# Design review: an antibody Fv against a CPXCG motif-containing cysteine-rich protein

The binder covers a patch of β-strands and an adjoining loop on a CPXCG motif-containing cysteine-rich protein from Planctomycetota. This surface mixes aromatic, aliphatic and charged side chains with exposed backbone.

Target sequence: MSEPDRDPPPELFDNDGSYICDSCGEEIVIPLDPVAGHSQTFVEDCPVCCNPSVIHVDWEGAEARVWAESEQDRF

Starting Fv: VH: QVQLVQSGAEVKKPGASVKVSCKASGYTSTSPLIQWVRQAPGQGLEWMGEINTLFDRTEYTENFKDRVTMTRDTSTSTVYMELSSLRSEDTAVYYCARPIIIRGYPGGLDVWGQGTLVTVSS VL: DIQMTQSPSSLSASVGDRVTITCGASENISSYLNWYQQKPGKAPKLLIYGADKLADGVPSRFSGSGSGTDFTLTISSLQPEDFATYYCQNDSGSVWTFGQGTKVEIK

The two are predicted to dock like this:
């Protein structure tokens, strides 16, 4: 028997990604823009610890992969 | 300062292959994305494709997907673009380039290699 | 692949003129549009990213505008060193195509 009346929540169609902040270990959820380039690298401060993170986003098909590293660890 | 240094000019016959290298050097480069752009004599810029070395992904335009392969050597921070089944219209300068890294917004290609002239002649 | 169409393909203008170059995308690319300047024998130089953001070291006489499918590069007062070919490039999605270029000549 199928499960009736069970639509996925609307947020399942949002383009969210997540990464682990390299400085504090917290999981950070970010909105992703599917019109943007499928490969991006940019800097933003972690909303928990405020340390700058270098964020890498890459799309393969409909799935986004997100990885972050501390800006200081780039050196 | 980040630099992209490409291998030297090549002369090839139709039907051969060419493999152009692009090595990152300098203070720091955190963008894993290297793009390849070519320019035939007197013509415009043509985007060929990209390799993302962090996620092991390549993307090629329709015009090149059957003939181009992009690879990397992690030990030397070098990427390669190989173009096979060369024709005379493949005579061009081949550039590698990487995107700018800035706060809050991904940017355009700010670091370019010096270019590699590939000449295809019978 | 998204097609990028520049207009005009070439133009002649005098020093001090206001120059406008347009770029049209075959589908919506939001503001994911870059402009480059290229002089003979040299690699392209980034001028504008994100449709309207000036890259570091680029003179303020250059500006960009537009979103969606219609974009414009403006040089407010053309200088002798602005002789070059200008290219737009979409960086939306997975294939980042260039326009065919606009050659600017001083008359």
């Amino acid at each position: 028997m199928s499960e009736p009346d069970r639509d996925p929540p609307p947020e399942l169609f949002d383009n969210d990604g997540s990464y682990i902040c390299d400085s504090c270990g917290e999981e950070i959820v970010i909105p992703l823009d599917p019109v943007a380039g499928h490969s991006q690298t940019f800097v933003e401060d972690c909303p928990v610890c405020c340390n700058p993170s270098v964020i890498h986003v890459d799309w393969e098909g409909a799935e986004a992969r997100v990885w972050a590293e501390s800006e200081q660890d780039r050196f | 300062q980040v630099q992209l240094v490409q291998s030297g000019a090549e002369v090839k016959k139709p039907g051969a292959s060419v493999k152009v290298s692009c090595k990152a050097s300098g203070y720091t480069s955190t963008s894993p994305l290297i793009q390849w752009v070519r320019q035939a004599p007197g013509q415009g810029l043509e985007w060929m494709g990209e390799i993302n070395t962090l996620f092991d992904r390549t993307e090629y335009t329709e015009n090149f997907k059957d003939r181009v392969t992009m690879t990397r050597d992690t030990s030397t921070s070098t990427v390669y673009m190989e173009l096979s089944s060369l024709r005379s219209e493949d005579t061009a300068v081949y550039y590698c380039a990487r995107p700018i890294i800035i706060r809050g917004y991904p940017g355009g290609l700010d670091v370019w290699g010096q270019g590699t002239l590939v000449t295809v002649s019978s | 692949d998204i097609q990028m169409t520049q207009s005009p393909s070439s133009l002649s203008a005098s020093v001090g003129d206001r120059v406008t170059i347009t770029c049209g995308a075959s589908e919506n690319i939001s503001s994911y549009l870059n402009w480059y300047q290229q002089k003979p024998g040299k690699a392209p130089k980034l001028l504008i990213y994100g449709a309207d953001k000036l890259a570091d070291g680029v003179p303020s006489r250059f500006s960009g505008s537009g979103s969606g499918t219609d974009f414009t590069l403006t040089i407010s007062s053309l200088q002798p060193e602005d002789f070059a070919t200008y290219y737009c490039q979409n960086d939306s999605g997975s294939v980042w195509t260039f326009g065919q270029g606009t050659k600017v000549e001083i008359k």

All structures and binding changes here come from a computer model's assessment of predicted interfaces, not from measurement. Binder residues carry H: or L: for the heavy or light chain, and unprefixed residues belong to the target. Numbering is sequential along each chain rather than by an antibody scheme. Each round modifies the reference, the best design so far.

## 1. H:S31N/H:F55W

H:S31 in CDR-H1 grazes T41, while H:F55 in CDR-H2 rests against H56, D58, R65 and W67. Computed binding goes down sharply, and the starting design remains the reference. The variant cannot be placed reliably, so contacts cannot show whether one substitution or the pairing is responsible.

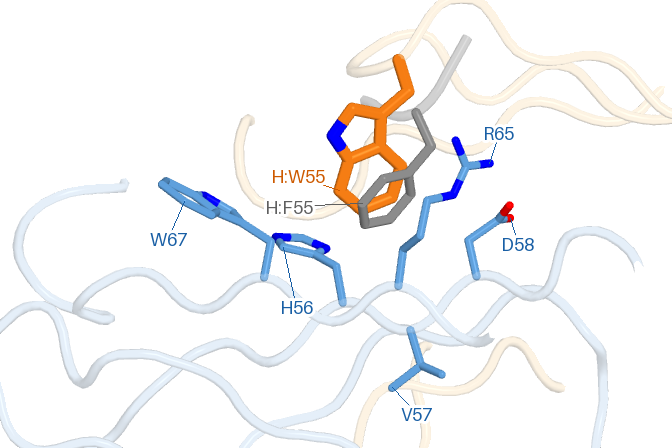
H:F55W is overlaid on the earlier pose near H56, D58, R65 and W67, with the old side chain gray, the new one orange and target residues blue. Only one of the repeated predictions is pictured each time, with dashes for its possible hydrogen bonds; a bond that most other predictions lack is treated as absent in the text.

## 2. H:T30Q/H:P106N/L:S92L

H:T30 skims T41, V54, H56 and E69, H:P106 in CDR-H3 leans on Q40, and L:S92 in CDR-L3 hydrogen-bonds to the V35 backbone. The variant ranks worse and is dropped.

H:N106 bonds to the S39 backbone, but H:Q30 has no lasting partner and L:L92 only brushes V35. The pose shifts, breaking the H:I102 backbone bond to V43 and the H:R103 salt bridge to D45. These losses probably outweigh the gain.

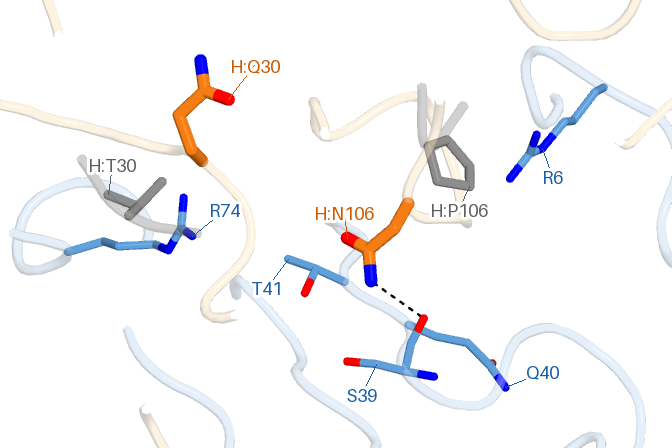
H:P106N and H:T30Q appear with S39, Q40 and T41, the old binder overlaid on the new pose.

## 3. H:R57W/L:I29W/L:S94N

H:R57 forms a salt bridge with D58, though it lies near the like-charged R65. L:I29 grazes V35, and L:S94 sits against H38. Predicted binding is far weaker, so the reference stays. No dependable pose emerges; losing the charge pair while adding two bulky rings is a plausible cause.

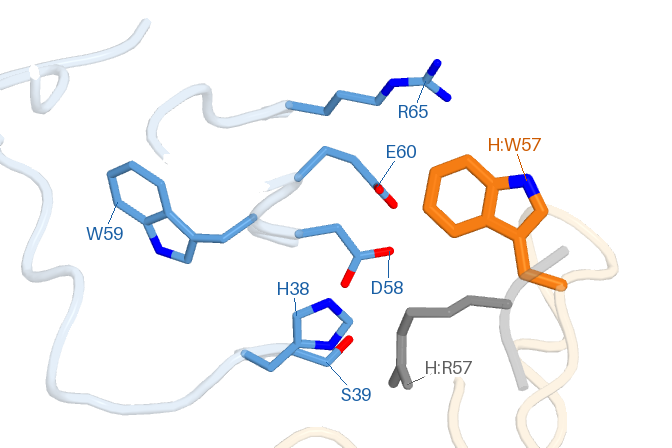
H:R57W is shown with D58, W59, E60 and R65.

## 4. H:I102T/L:D91L

Both positions make backbone-to-backbone hydrogen bonds, H:I102 in CDR-H3 with V43 and L:D91 in CDR-L3 with G37. Computed binding goes up, and the pair enters the reference.

Both bonds persist, so contacts do not explain the gain. Removing a negative charge near an acidic target may help, as may a smaller side chain at H:102, but their effects cannot be separated.

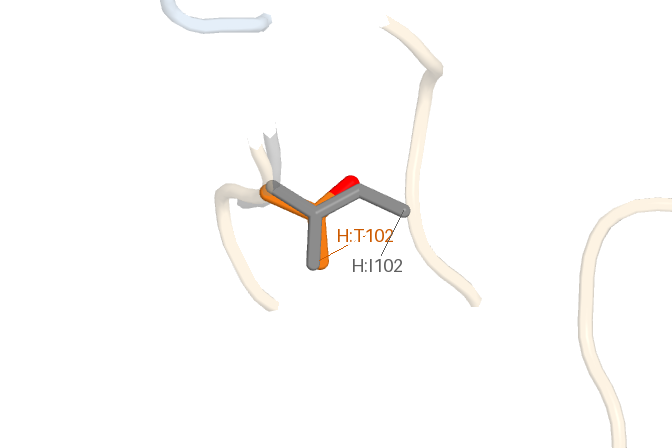
H:I102T is shown with no target residue close enough to draw.

## 5. H:F55I/L:S94D

The H:F55 ring spans H56, D58, R65 and W67, and L:S94 contacts H38. This pair comes out behind in the prediction and is set aside.

H:I55 retains only D58 and W67, and L:D94 hardly reaches H38. Hydrogen bonds to S39 and A36 disappear, although H:R57 gains a salt bridge with E60. A branched aliphatic side chain probably covers this patch less well than a flat ring.

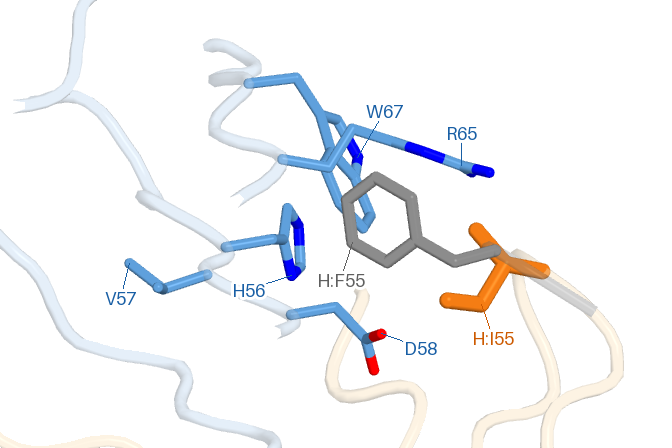
H:F55I is shown beside H56, D58, R65 and W67.

## 6. H:N52R/H:T102M/L:G93A

H:N52 hydrogen-bonds to S39 and D58. Backbone bonds join H:T102 to V43 and L:G93 to A36 and H38. The combination is computed to be highly unfavorable and is discarded. Its pose is uncertain, but arginine may crowd the asparagine's polar site, or alanine may hinder the glycine's close approach.

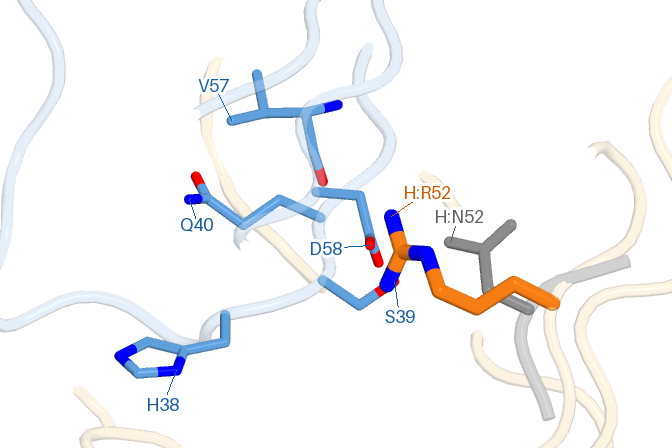
H:N52R is superimposed on the earlier pose near S39 and D58.

## 7. H:S29F/H:G108I

Neither H:S29 in CDR-H1 nor H:G108 in CDR-H3 touches the target consistently. Predicted binding is weaker, leaving the reference unchanged. H:F29 now meets E71, while H:I108 finds no partner. Contacts do not account for the decline, though replacing glycine could strain CDR-H3.

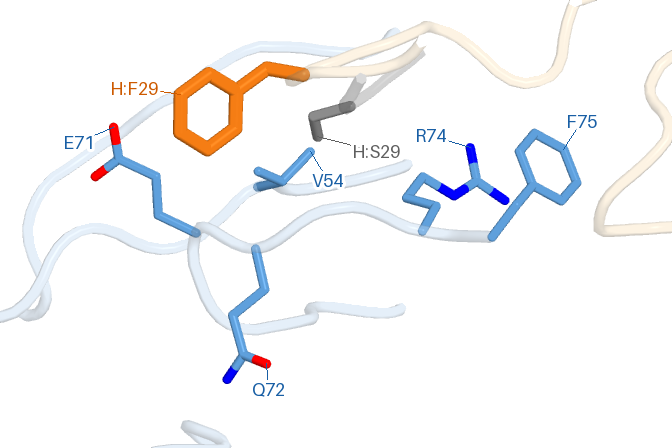
H:S29F is shown near V54, E71 and R74.

## 8. H:R103W/L:S30V/L:Y32D

H:R103 lies against V43 and pairs with D45. In CDR-L1, L:S30 contacts V35, while L:Y32 covers D33, V35 and A36 and hydrogen-bonds to D33. The variant ranks far worse and is not kept.

No reliable pose results. Charge is a likely factor, since the substitutions remove the partner of D45 and put an acid where it could repel D33.

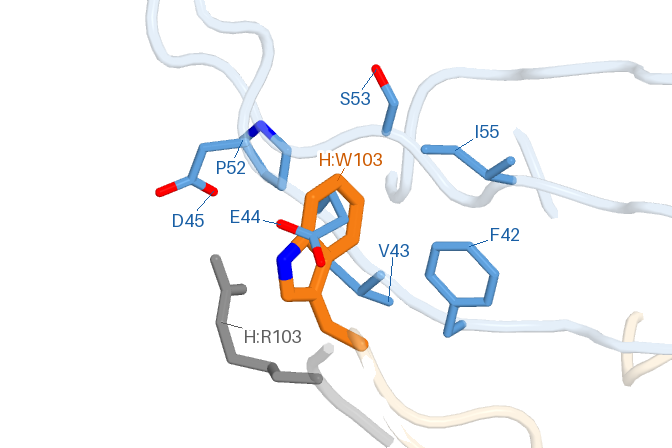
H:R103W is overlaid on the earlier pose beside V43, E44 and D45.

## 9. H:T30V/H:G104W/L:Y32K

H:T30 has no persistent contact, H:G104 bonds backbone to backbone with V43, and L:Y32 lies over D33, V35 and A36. Computed binding goes down steeply, and the reference stands.

The model settles on no clear arrangement. Tryptophan may not fit where glycine meets the strand, and lysine, though complementary to D33 in charge, lacks tyrosine's flat face.

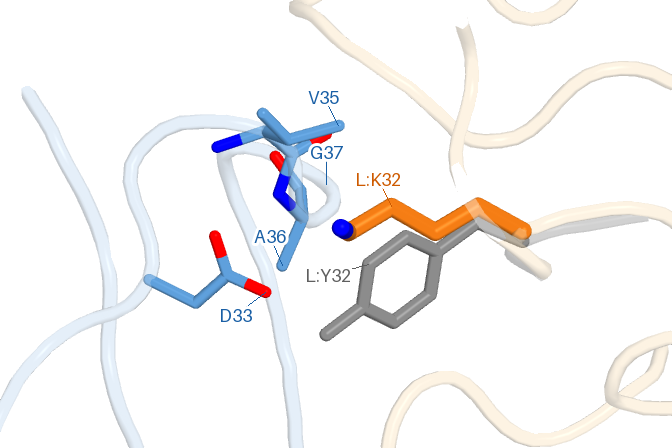
L:Y32K is superimposed on the earlier pose near D33, V35 and A36.

## 10. H:S29V/H:T102V

H:S29 lacks a regular partner, and H:T102 holds V43 through its backbone. Predicted binding is about the same, and neither substitution is adopted. H:V29 reaches V54, E71 and R74 without evident benefit. H:V102 resembles threonine in shape and keeps the backbone bond, suggesting that the hydroxyl is dispensable.

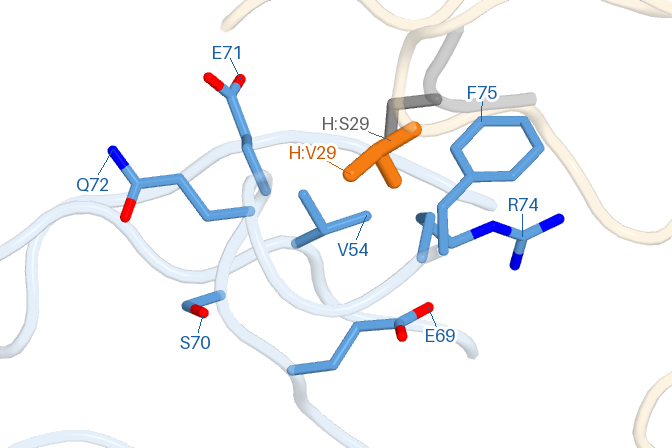
H:S29V is shown with V54, E71 and R74.

## 11. H:F55W/H:D110G

H:F55 contacts H56, D58, R65 and W67, with a backbone hydrogen bond to R65. H:D110 in CDR-H3 makes no sustained contact. The pair comes out ahead in the prediction and is carried forward.

H:W55 covers the same residues without that bond, and H:G110 stays off the target. The broader ring, the loss of an acid, or both may help. Tryptophan evidently can fit here, so round 1 probably reflects H:S31N or the different sequence background.

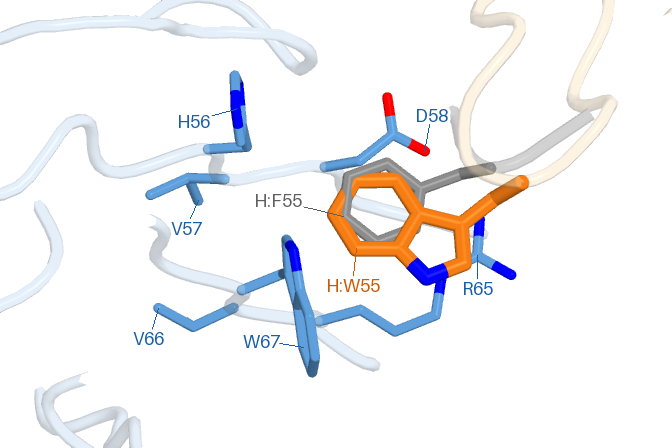
H:F55W is shown against H56, D58, R65 and W67.

## 12. H:W55F/H:I101L/H:T102I

H:W55 spans H56, D58, R65 and W67, H:I101 rests on T41 and F42, and H:T102 bonds to V43. The set is computed to be unfavorable and is dropped.

H:F55 loses H56 and W67, H:L101 trades F42 for V43 and V54, and H:I102 keeps the backbone bond. H:N52 also loses its bond to S39. A looser CDR-H2 may explain the decline, though no substitution is isolated.

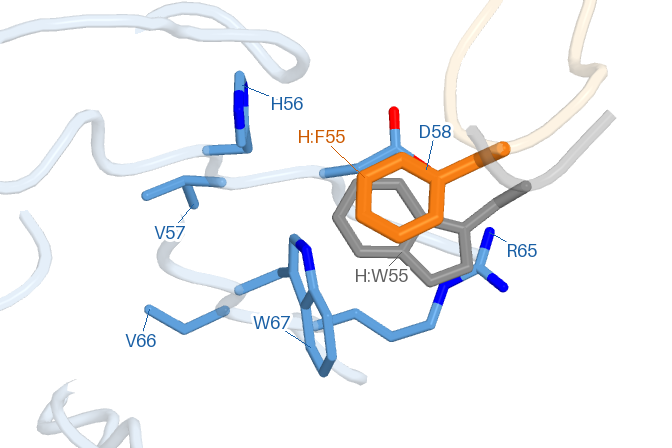
H:W55F is shown near H56, D58, R65 and W67.

## 13. H:I101L/L:W96L

H:I101 contacts T41 and F42, whereas L:W96 in CDR-L3 only skims S39. The variant ranks about level with the reference, which is retained. H:L101 adds V43 and V54 to the old contacts, and L:L96 has no stable partner. Both changes may be tolerated, or their effects may cancel.

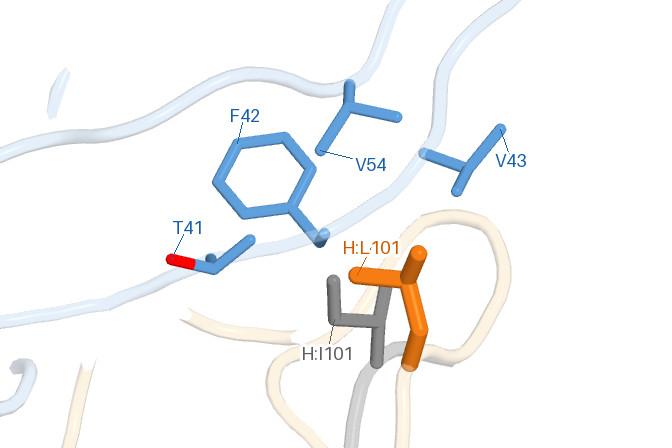
H:I101L is shown with T41, F42, V43 and V54.

## 14. H:T28A/L:S30R

H:T28 has no lasting contact, and L:S30 sits against V35. Computed binding is essentially unchanged, so the reference stays. H:A28 grazes Q72, while L:R30 keeps V35 and adds a salt bridge with D33. The cost of desolvating and ordering arginine may offset that attraction.

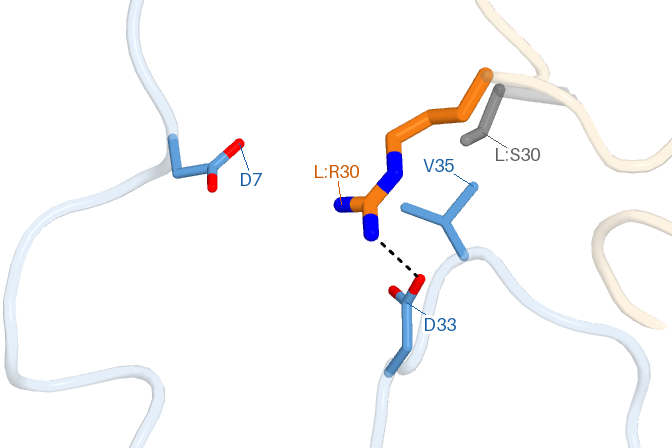
L:S30R is shown near D7, D33 and V35.

## 15. H:Y105F/L:V95P/L:W96L

H:Y105 lightly touches T41 and F42, L:V95 has no regular partner, and L:W96 brushes S39. Predicted binding is stronger, and all three substitutions join the reference.

H:F105 keeps its light contacts, while L:P95 and L:L96 do not engage the target. Elsewhere, H:W55 gains V66 and H:E59 hydrogen-bonds to H38, as L:G93 releases H38 and L:S30 leaves V35. The benefit appears indirect, perhaps through a reshaped CDR-L3, and cannot be assigned to one substitution.

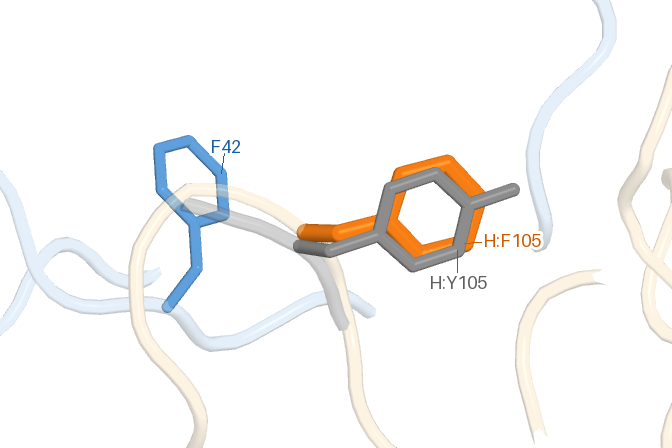
H:Y105F is shown beside F42.

## 16. H:P32S/L:G93E

H:P32 rests against H56, and L:G93 shares a backbone hydrogen bond with A36. The variant comes out far behind in the prediction and is discarded.

H:S32 loses H56, and L:E93 merely grazes G37. Hydrogen bonds from H:R57 to W59 and H:E59 to H38 also vanish, despite new light-chain contacts with V35 and G37. Proline and glycine probably support loop shapes that their replacements disturb.

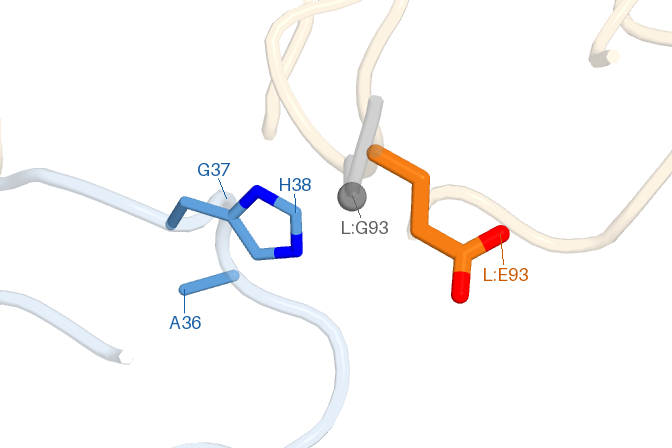
L:G93E is shown with A36, G37 and H38.

## The resulting design

The best design is the round 15 reference, carrying H:F55W/H:I102T/H:Y105F/H:D110G/L:D91L/L:V95P/L:W96L. It ranks far better than the start, and its interface is predicted with moderate confidence.

Final Fv: VH: QVQLVQSGAEVKKPGASVKVSCKASGYTSTSPLIQWVRQAPGQGLEWMGEINTLWDRTEYTENFKDRVTMTRDTSTSTVYMELSSLRSEDTAVYYCARPIITRGFPGGLGVWGQGTLVTVSS VL: DIQMTQSPSSLSASVGDRVTITCGASENISSYLNWYQQKPGKAPKLLIYGADKLADGVPSRFSGSGSGTDFTLTISSLQPEDFATYYCQNLSGSPLTFGQGTKVEIK

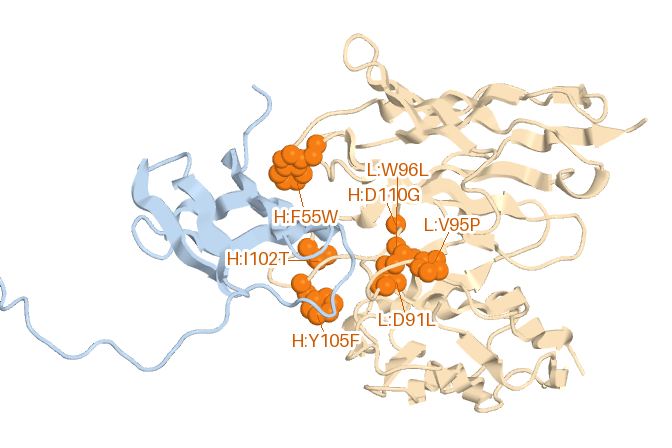
The whole final complex shows the target in pale blue, the binder in pale orange and side chains that differ from the start as orange spheres.

## What the predictions favor

On the strands, the predictions favor an aromatic ring at H:55, tryptophan in the best design, over H56, D58, R65 and W67, supported by nonpolar H:P32 and H:L54. Compact, polar H:N52 links S39 and D58, while arginines at H:57 and H:103 pair with D58 and D45. CDR-H3 holds the V43 backbone through a small branched residue at H:102 and glycine at H:104, flanked by an aliphatic H:101 and proline at H:106.

On the target loop, they favor tyrosine at L:32, serine at L:92 and glycine at L:93. Two of the improving sets remove a binder aspartate, which may suit this acidic target.

They disfavor sets that replace the salt-bridging arginines with tryptophan, enlarge the interface glycines or put a charge at L:32, although each of these changes comes with others. Extra contacts at H:29 or L:30 bring no net predicted gain in the combinations tried.